# Shaping a minibinder against a DUF3775 protein

Our target is a DUF3775 domain-containing protein from the Terrabacteria group, possibly a single domain of it. The site spans helices and loops, where a hydrophobic leucine and isoleucine lie among polar, often acidic, side chains.

Here is the target: MQEFVCSISRKDLQDLADLAMQVYRNPDELPFTYFRPIRDRLFSWGFDAIKDAQAVMYLGRGDYDSYQIARNDLEDSGWLSPEIEINSLDKIPLGEYLQAGISKMKSTDWA

And here is our starting minibinder, 91 residues long: MRRGERRREERRRRRERNLEEAVERTLREAEEFLRDPRNRGERYEQVKRYAEELRRAESALEKSNLLMDIYSAIGGYEEAMEYLHEAFHDD

Modelled complex:
Amino acid sequence: MQEFVCSISRKDLQDLADLAMQVYRNPDELPFTYFRPIRDRLFSWGFDAIKDAQAVMYLGRGDYDSYQIARNDLEDSGWLSPEIEINSLDKIPLGEYLQAGISKMKSTDWA
Amino acid sequence: MRRGERRREERRRRRERNLEEAVERTLREAEEFLRDPRNRGERYEQVKRYAEELRRAESALEKSNLLMDIYSAIGGYEEAMEYLHEAFHDD
Repeated sequence: MQEFVCSISRKDLQDLADLAMQVYRNPDELPFTYFRPIRDRLFSWGFDAIKDAQAVMYLGRGDYDSYQIARNDLEDSGWLSPEIEINSLDKIPLGEYLQAGISKMKSTDWA
Repeated sequence: MRRGERRREERRRRRERNLEEAVERTLREAEEFLRDPRNRGERYEQVKRYAEELRRAESALEKSNLLMDIYSAIGGYEEAMEYLHEAFHDD
């Protein structure tokens, strides 16, 4: 198992979670354009941030027991391009998942 | 099998299927672009090379990068992003 460190600061990831809660507050009207502010922020941070955000999200959703297990399993599954991978983050409960994932992360998971 | 393992396996299989469909769609669109003589030029040669590379690509990352290169060259990038969103957002 490789040791990963989340490249996104705790503050920036919490800000992303807050943004996600804001943009998805009206789930009945969910065109691709609601995801755009989240997508643009993640693209500005880079591909590693997209990978890291996915791991935090799936940790928060309950798919994994730890950030290290989540991040390693995603790495082992293989990556698609950043333009495709980012779409996994377009979920109505993204903000809740990110918040829960942040609370499950250990101090050693952060840079 | 545990619930987490089932989700991960379903994600993997779905992603493999969706990537295969995306590759097939992209090659059809590239062929349509290349069939139109009004597209002849520098972009035409780029698309021809990208399509040849995509047909022989072995890795998911290489395939998906070539999809994006083709859409950047033939146009319709925003429509392609919407299609890819629909295909992959449920992961």

All structures and binding effects are computed by a model, not measured. Each variant is made from the incumbent, the best design so far, and compared with it.

## Arg11Leu

We begin in the binder's first helix, where Arg11 hydrogen-bonds to target Gln54 and Tyr58 and forms a salt bridge with Glu85. With leucine, the variant is expected to be a much weaker binder. It cannot be placed reliably, plausibly because leucine supplies neither charge nor side-chain hydrogen bonds.

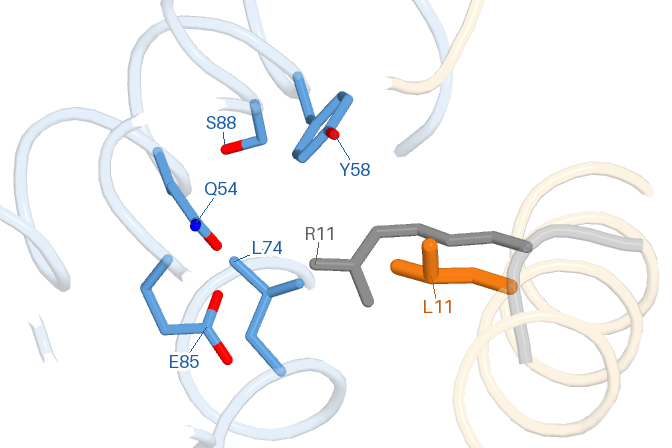
Arg11Leu, old side chain gray and new orange, with target Gln54, Tyr58 and Glu85 in blue. These views use one predicted model apiece and draw its polar contacts as dashes; the text counts only contacts that most of the models share.

## Met81Lys and His85Val

In helix four, binder Met81 rests against target Glu83, while binder His85 meets target Phe32 and Asn87 and hydrogen-bonds to Asp90. Replacing both puts the variant far behind in the prediction. Its position is uncertain; valine cannot make histidine's hydrogen bond, but either replacement could be responsible.

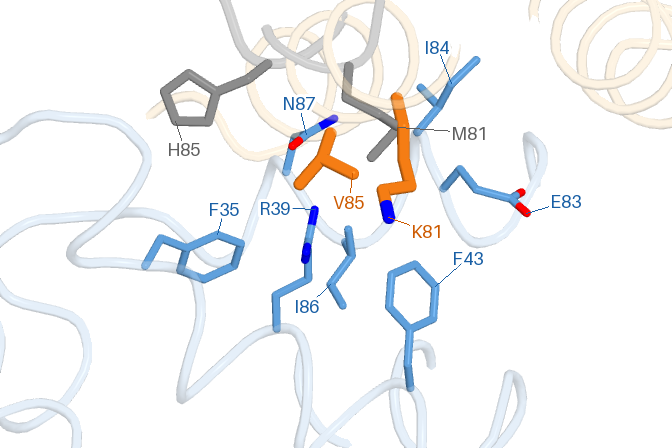
Met81Lys and His85Val laid onto the incumbent's pose, near target Phe35, Glu83 and Asn87.

## Leu67Asp

Binder Leu67, in helix three, only grazes target Ile84. With aspartate, the modelled interaction gets much weaker. No dependable arrangement emerges, and so slight a contact hardly explains why. Perhaps the charge disturbs the binder's own packing.

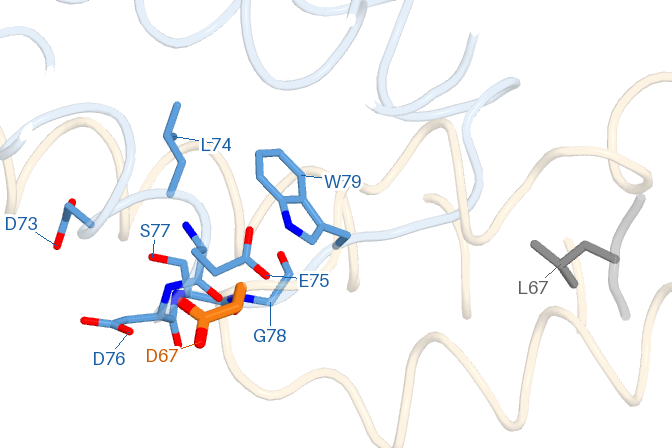
Leu67Asp laid onto the incumbent's pose, with target Leu74, Asp76 and Trp79.

## Tyr77Arg and Leu84Met

Back in helix four, binder Tyr77 brushes target Glu83, and binder Leu84 lies against target Ile84. This pair comes out level in the prediction, so the incumbent stays. Methionine keeps the Ile84 contact, and arginine skims target Phe43 and Glu83. A new salt bridge from binder Glu78 to target Arg39 may offset hydrogen bonds lost at the binder's tail.

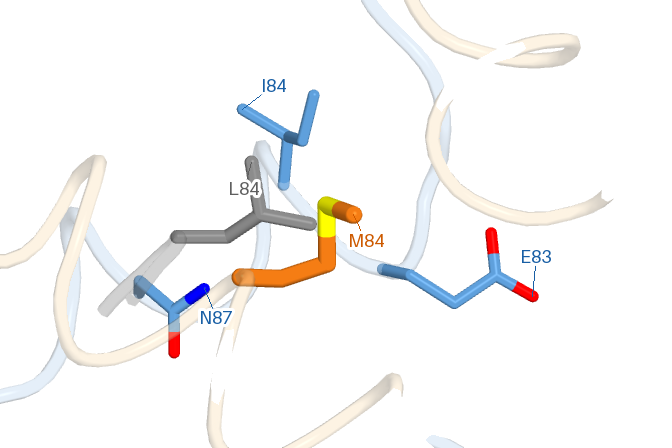
Leu84Met beside target Glu83, Ile84 and Asn87.

## Met68Asp

In helix three, binder Met68 leans on target Glu83. The aspartate variant is expected to be a weaker binder. It gains a hydrogen bond to target Ser81 but puts negative charge beside Glu83, and repulsion probably outweighs the gain.

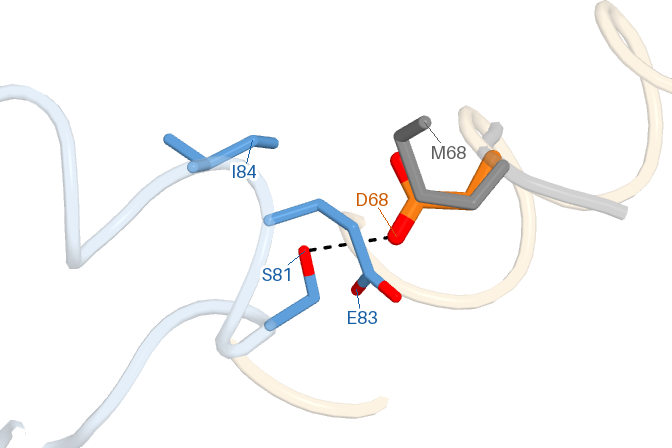
Met68Asp with target Ser81, Glu83 and Ile84.

## His85Arg and Asp91Ser

Recall that binder His85 hydrogen-bonds to target Asp90. The binder's last residue, Asp91, bonds through its backbone to target Tyr58. Together, these replacements come out far behind in the prediction. Without a trustworthy structure, we cannot separate their effects.

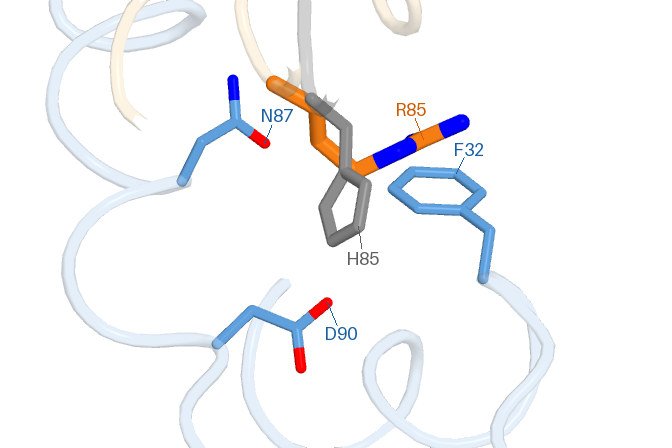
His85Arg laid onto the incumbent's pose, near target Phe32, Asn87 and Asp90.

## Arg7Tyr and Phe88Asn

Binder Arg7, in helix one, forms a salt bridge with target Asp63, close to Arg61. Binder Phe88, in helix four, covers target Leu80 and Ile84. The modelled interaction gets far weaker when both are replaced. The placement is unresolved; losing the charge pair, the hydrophobic cover or both could explain it.

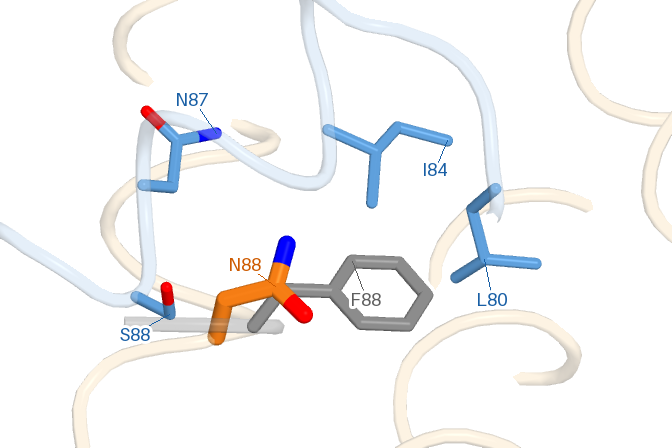
Phe88Asn with target Leu80, Ile84, Asn87 and Ser88.

## Asp91Lys

Now binder Asp91, with its backbone bond to target Tyr58, changes alone. A much weaker binder is expected. The model settles on no convincing complex, so repulsion from target Arg61 and Lys91 is only a possible explanation.

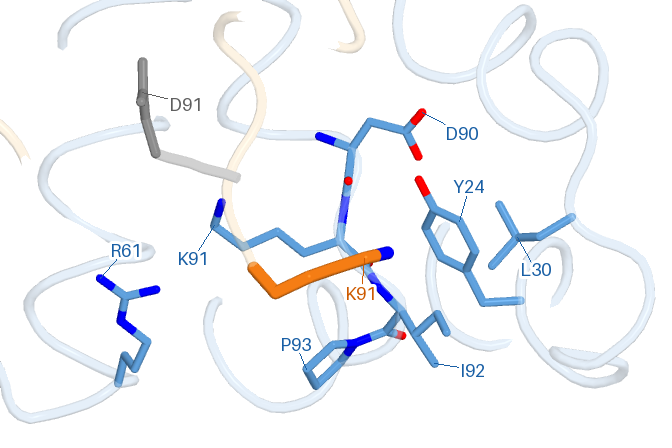
Asp91Lys laid onto the incumbent's pose, near target Arg61, Asp90 and Lys91.

## His89Lys

Also in the binder's tail, His89 makes a backbone hydrogen bond to target Lys91. Lysine comes out ahead in the prediction, and this variant becomes the incumbent. It keeps that bond and adds contact with target Asn87, while binder Asp91 gains a hydrogen bond to target Ser88. The flexible side chain may help the tail settle.

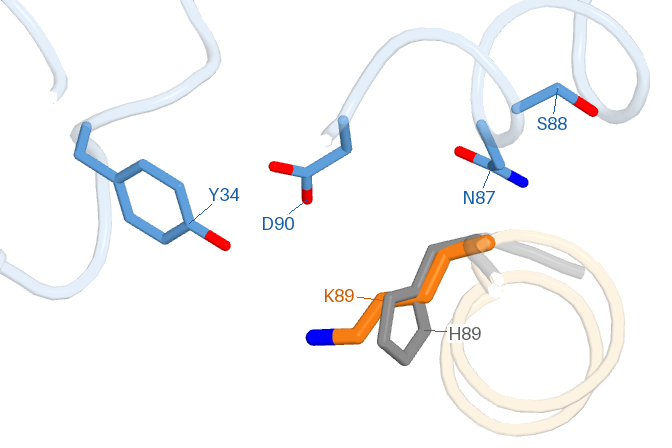
His89Lys among target Tyr34, Asn87, Ser88 and Asp90.

## Asp91Pro

Binder Asp91 now hydrogen-bonds to target Ser88 and, through its backbone, to Tyr58 and Arg61. With proline, the modelled interaction gets stronger, and we carry it forward. Proline only brushes target Tyr58, Arg61 and Lys91, but binder Phe88 gains a backbone hydrogen bond with target Ser88. Proline may steady the tail without the positive charge that lysine brings here.

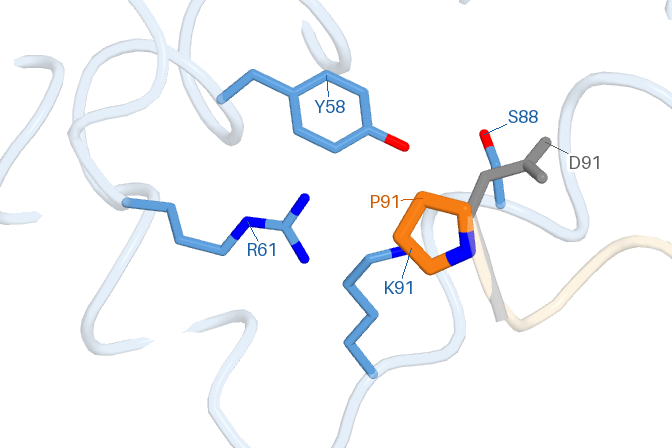
Asp91Pro with target Tyr58, Arg61, Ser88 and Lys91.

## Ser64His

Binder Ser64, in helix three, nestles against target Leu80 and hydrogen-bonds to the backbone of Ser81. Histidine leaves the variant far behind in the prediction. We get no reliable geometry; the ring may be too bulky for this close approach.

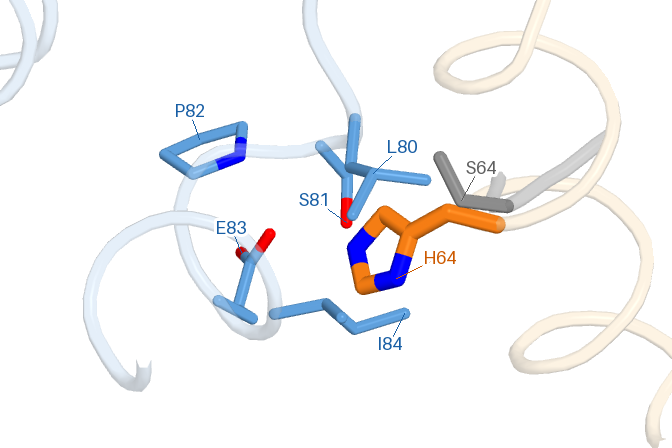
Ser64His laid onto the incumbent's pose, beside target Leu80 and Ser81.

## Arg14Leu and Ala51Val

Neither binder Arg14, in helix one, nor Ala51, in helix two, touches the target consistently. The variant is expected to be a stronger binder, so both replacements are kept. The new residues make no lasting target contact either, leaving the gain unexplained, although one or both might improve the binder's internal packing.

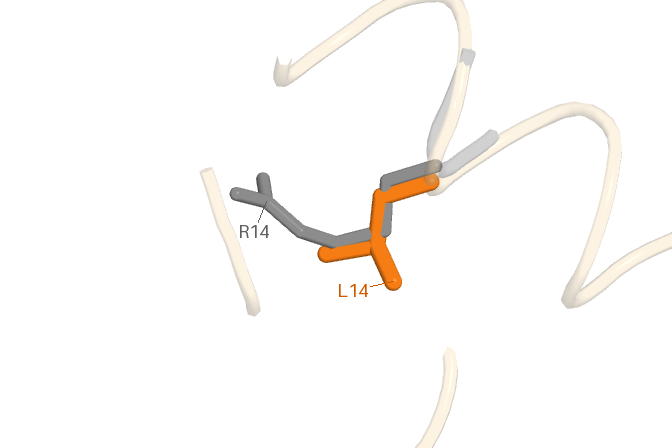
Arg14Leu, with no target residue close enough to draw.

## Met68Val and Tyr77Arg

Binder Met68 now contacts target Glu83 and Ile84, while binder Tyr77 has no regular target partner. The modelled interaction gets weaker with this pair. Arginine forms a salt bridge with Glu83, but valine loses Ile84, and binder Arg11 loses its bonds to target Asp63 and Tyr64. The shorter valine is a reasonable suspect, though neither replacement is tested alone.

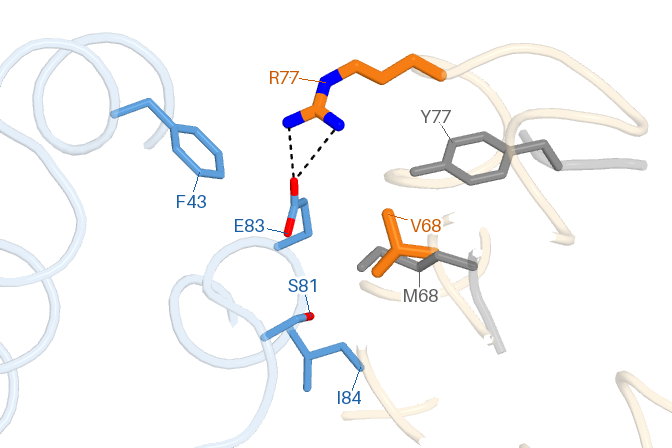
Met68Val and Tyr77Arg with target Phe43, Glu83 and Ile84.

## Gln46Glu

Binder Gln46, in helix two, has no persistent contact with the target. Glutamate leaves the prediction essentially unchanged and is not kept. It finds no partner either, which probably explains the indifference.

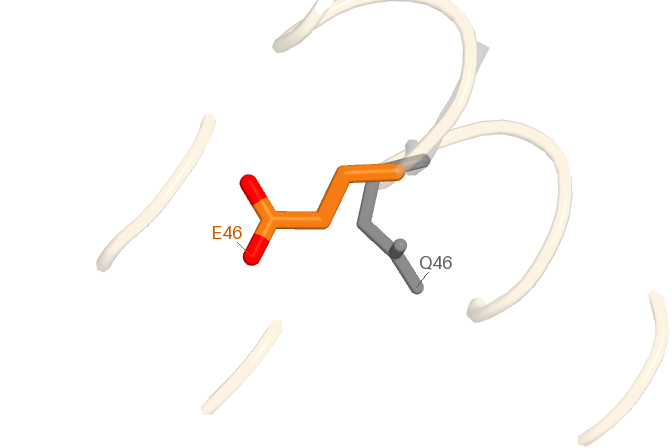
Gln46Glu, with no target residue within drawing distance.

## Phe88Ile

We return to binder Phe88, lying over target Leu80 and Ile84 with its backbone bonded to Ser88. The isoleucine variant comes out far behind in the prediction. It touches all three, plus target Glu85 and Asn87, but loses the backbone bond. Touching more residues apparently cannot substitute for the fit of a flat aromatic ring.

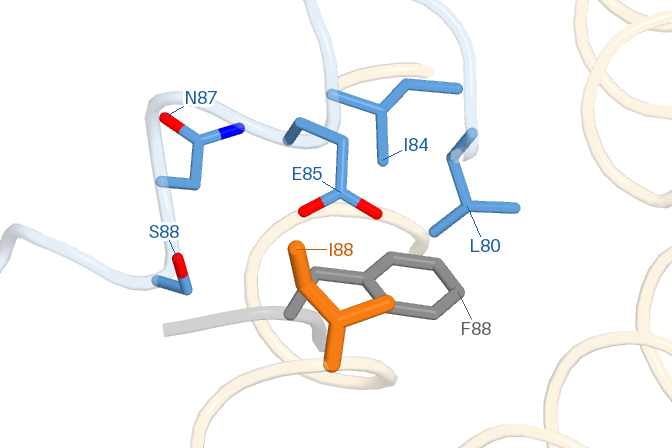
Phe88Ile against target Leu80, Ile84, Glu85, Asn87 and Ser88.

## Asn65Arg

Binder Asn65, in helix three, makes glancing contact with target Ser81. With arginine, the modelled interaction is about as strong, and the incumbent stands. The contact remains marginal, suggesting that the added charge finds little use.

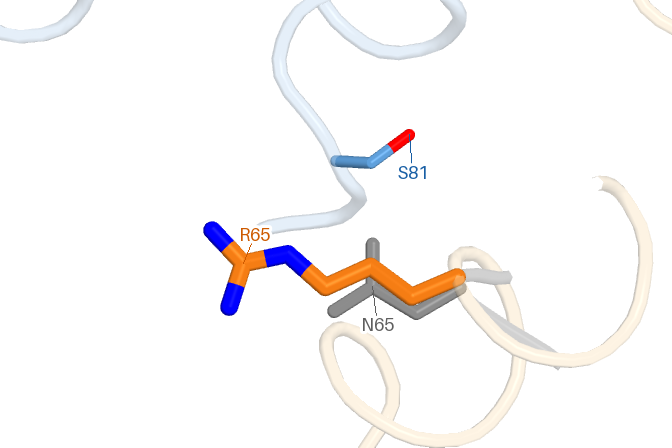
Asn65Arg beside target Ser81.

## What this target wants

The best design carries Arg14Leu, Ala51Val, His89Lys and Asp91Pro. It is expected to be a much stronger binder than the start, and its interface is modelled with confidence.

Here is its sequence: MRRGERRREERRRLRERNLEEAVERTLREAEEFLRDPRNRGERYEQVKRYVEELRRAESALEKSNLLMDIYSAIGGYEEAMEYLHEAFKDP

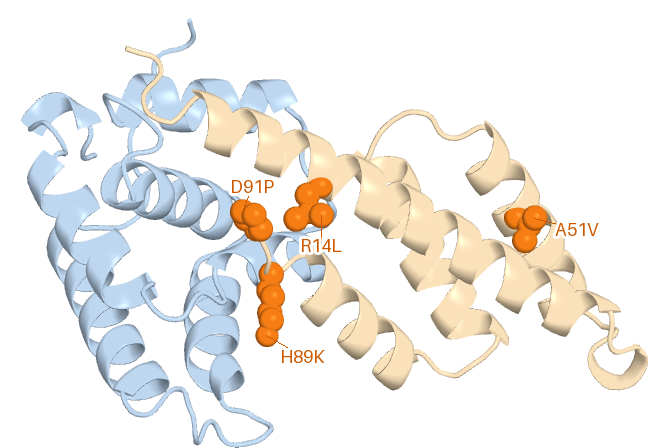
The final complex, target pale blue and binder pale orange, with changed side chains as orange spheres.

The predictions favor hydrophobic cover for target Leu80 and Ile84: on the binder, aromatic Phe88, long Met68, and leucine or perhaps methionine at 84, with small Ser64 bonding to the target backbone. Around this patch, binder Arg7 and Arg11 pair with target Asp63, binder Arg15 with target Glu85, and binder His85 with target Asp90.

In the binder's tail, the predictions favor lysine at 89, which ends up against target Asp90, and proline at 91. Away from the interface, they favor Leu14 and Val51, tested only together.

They disfavor aspartate at binder positions 67 and 68, lysine at 91, leucine at 11, histidine's bulk at 64 and isoleucine at 88. Replacing His85 also looks risky, although that evidence comes only from paired replacements.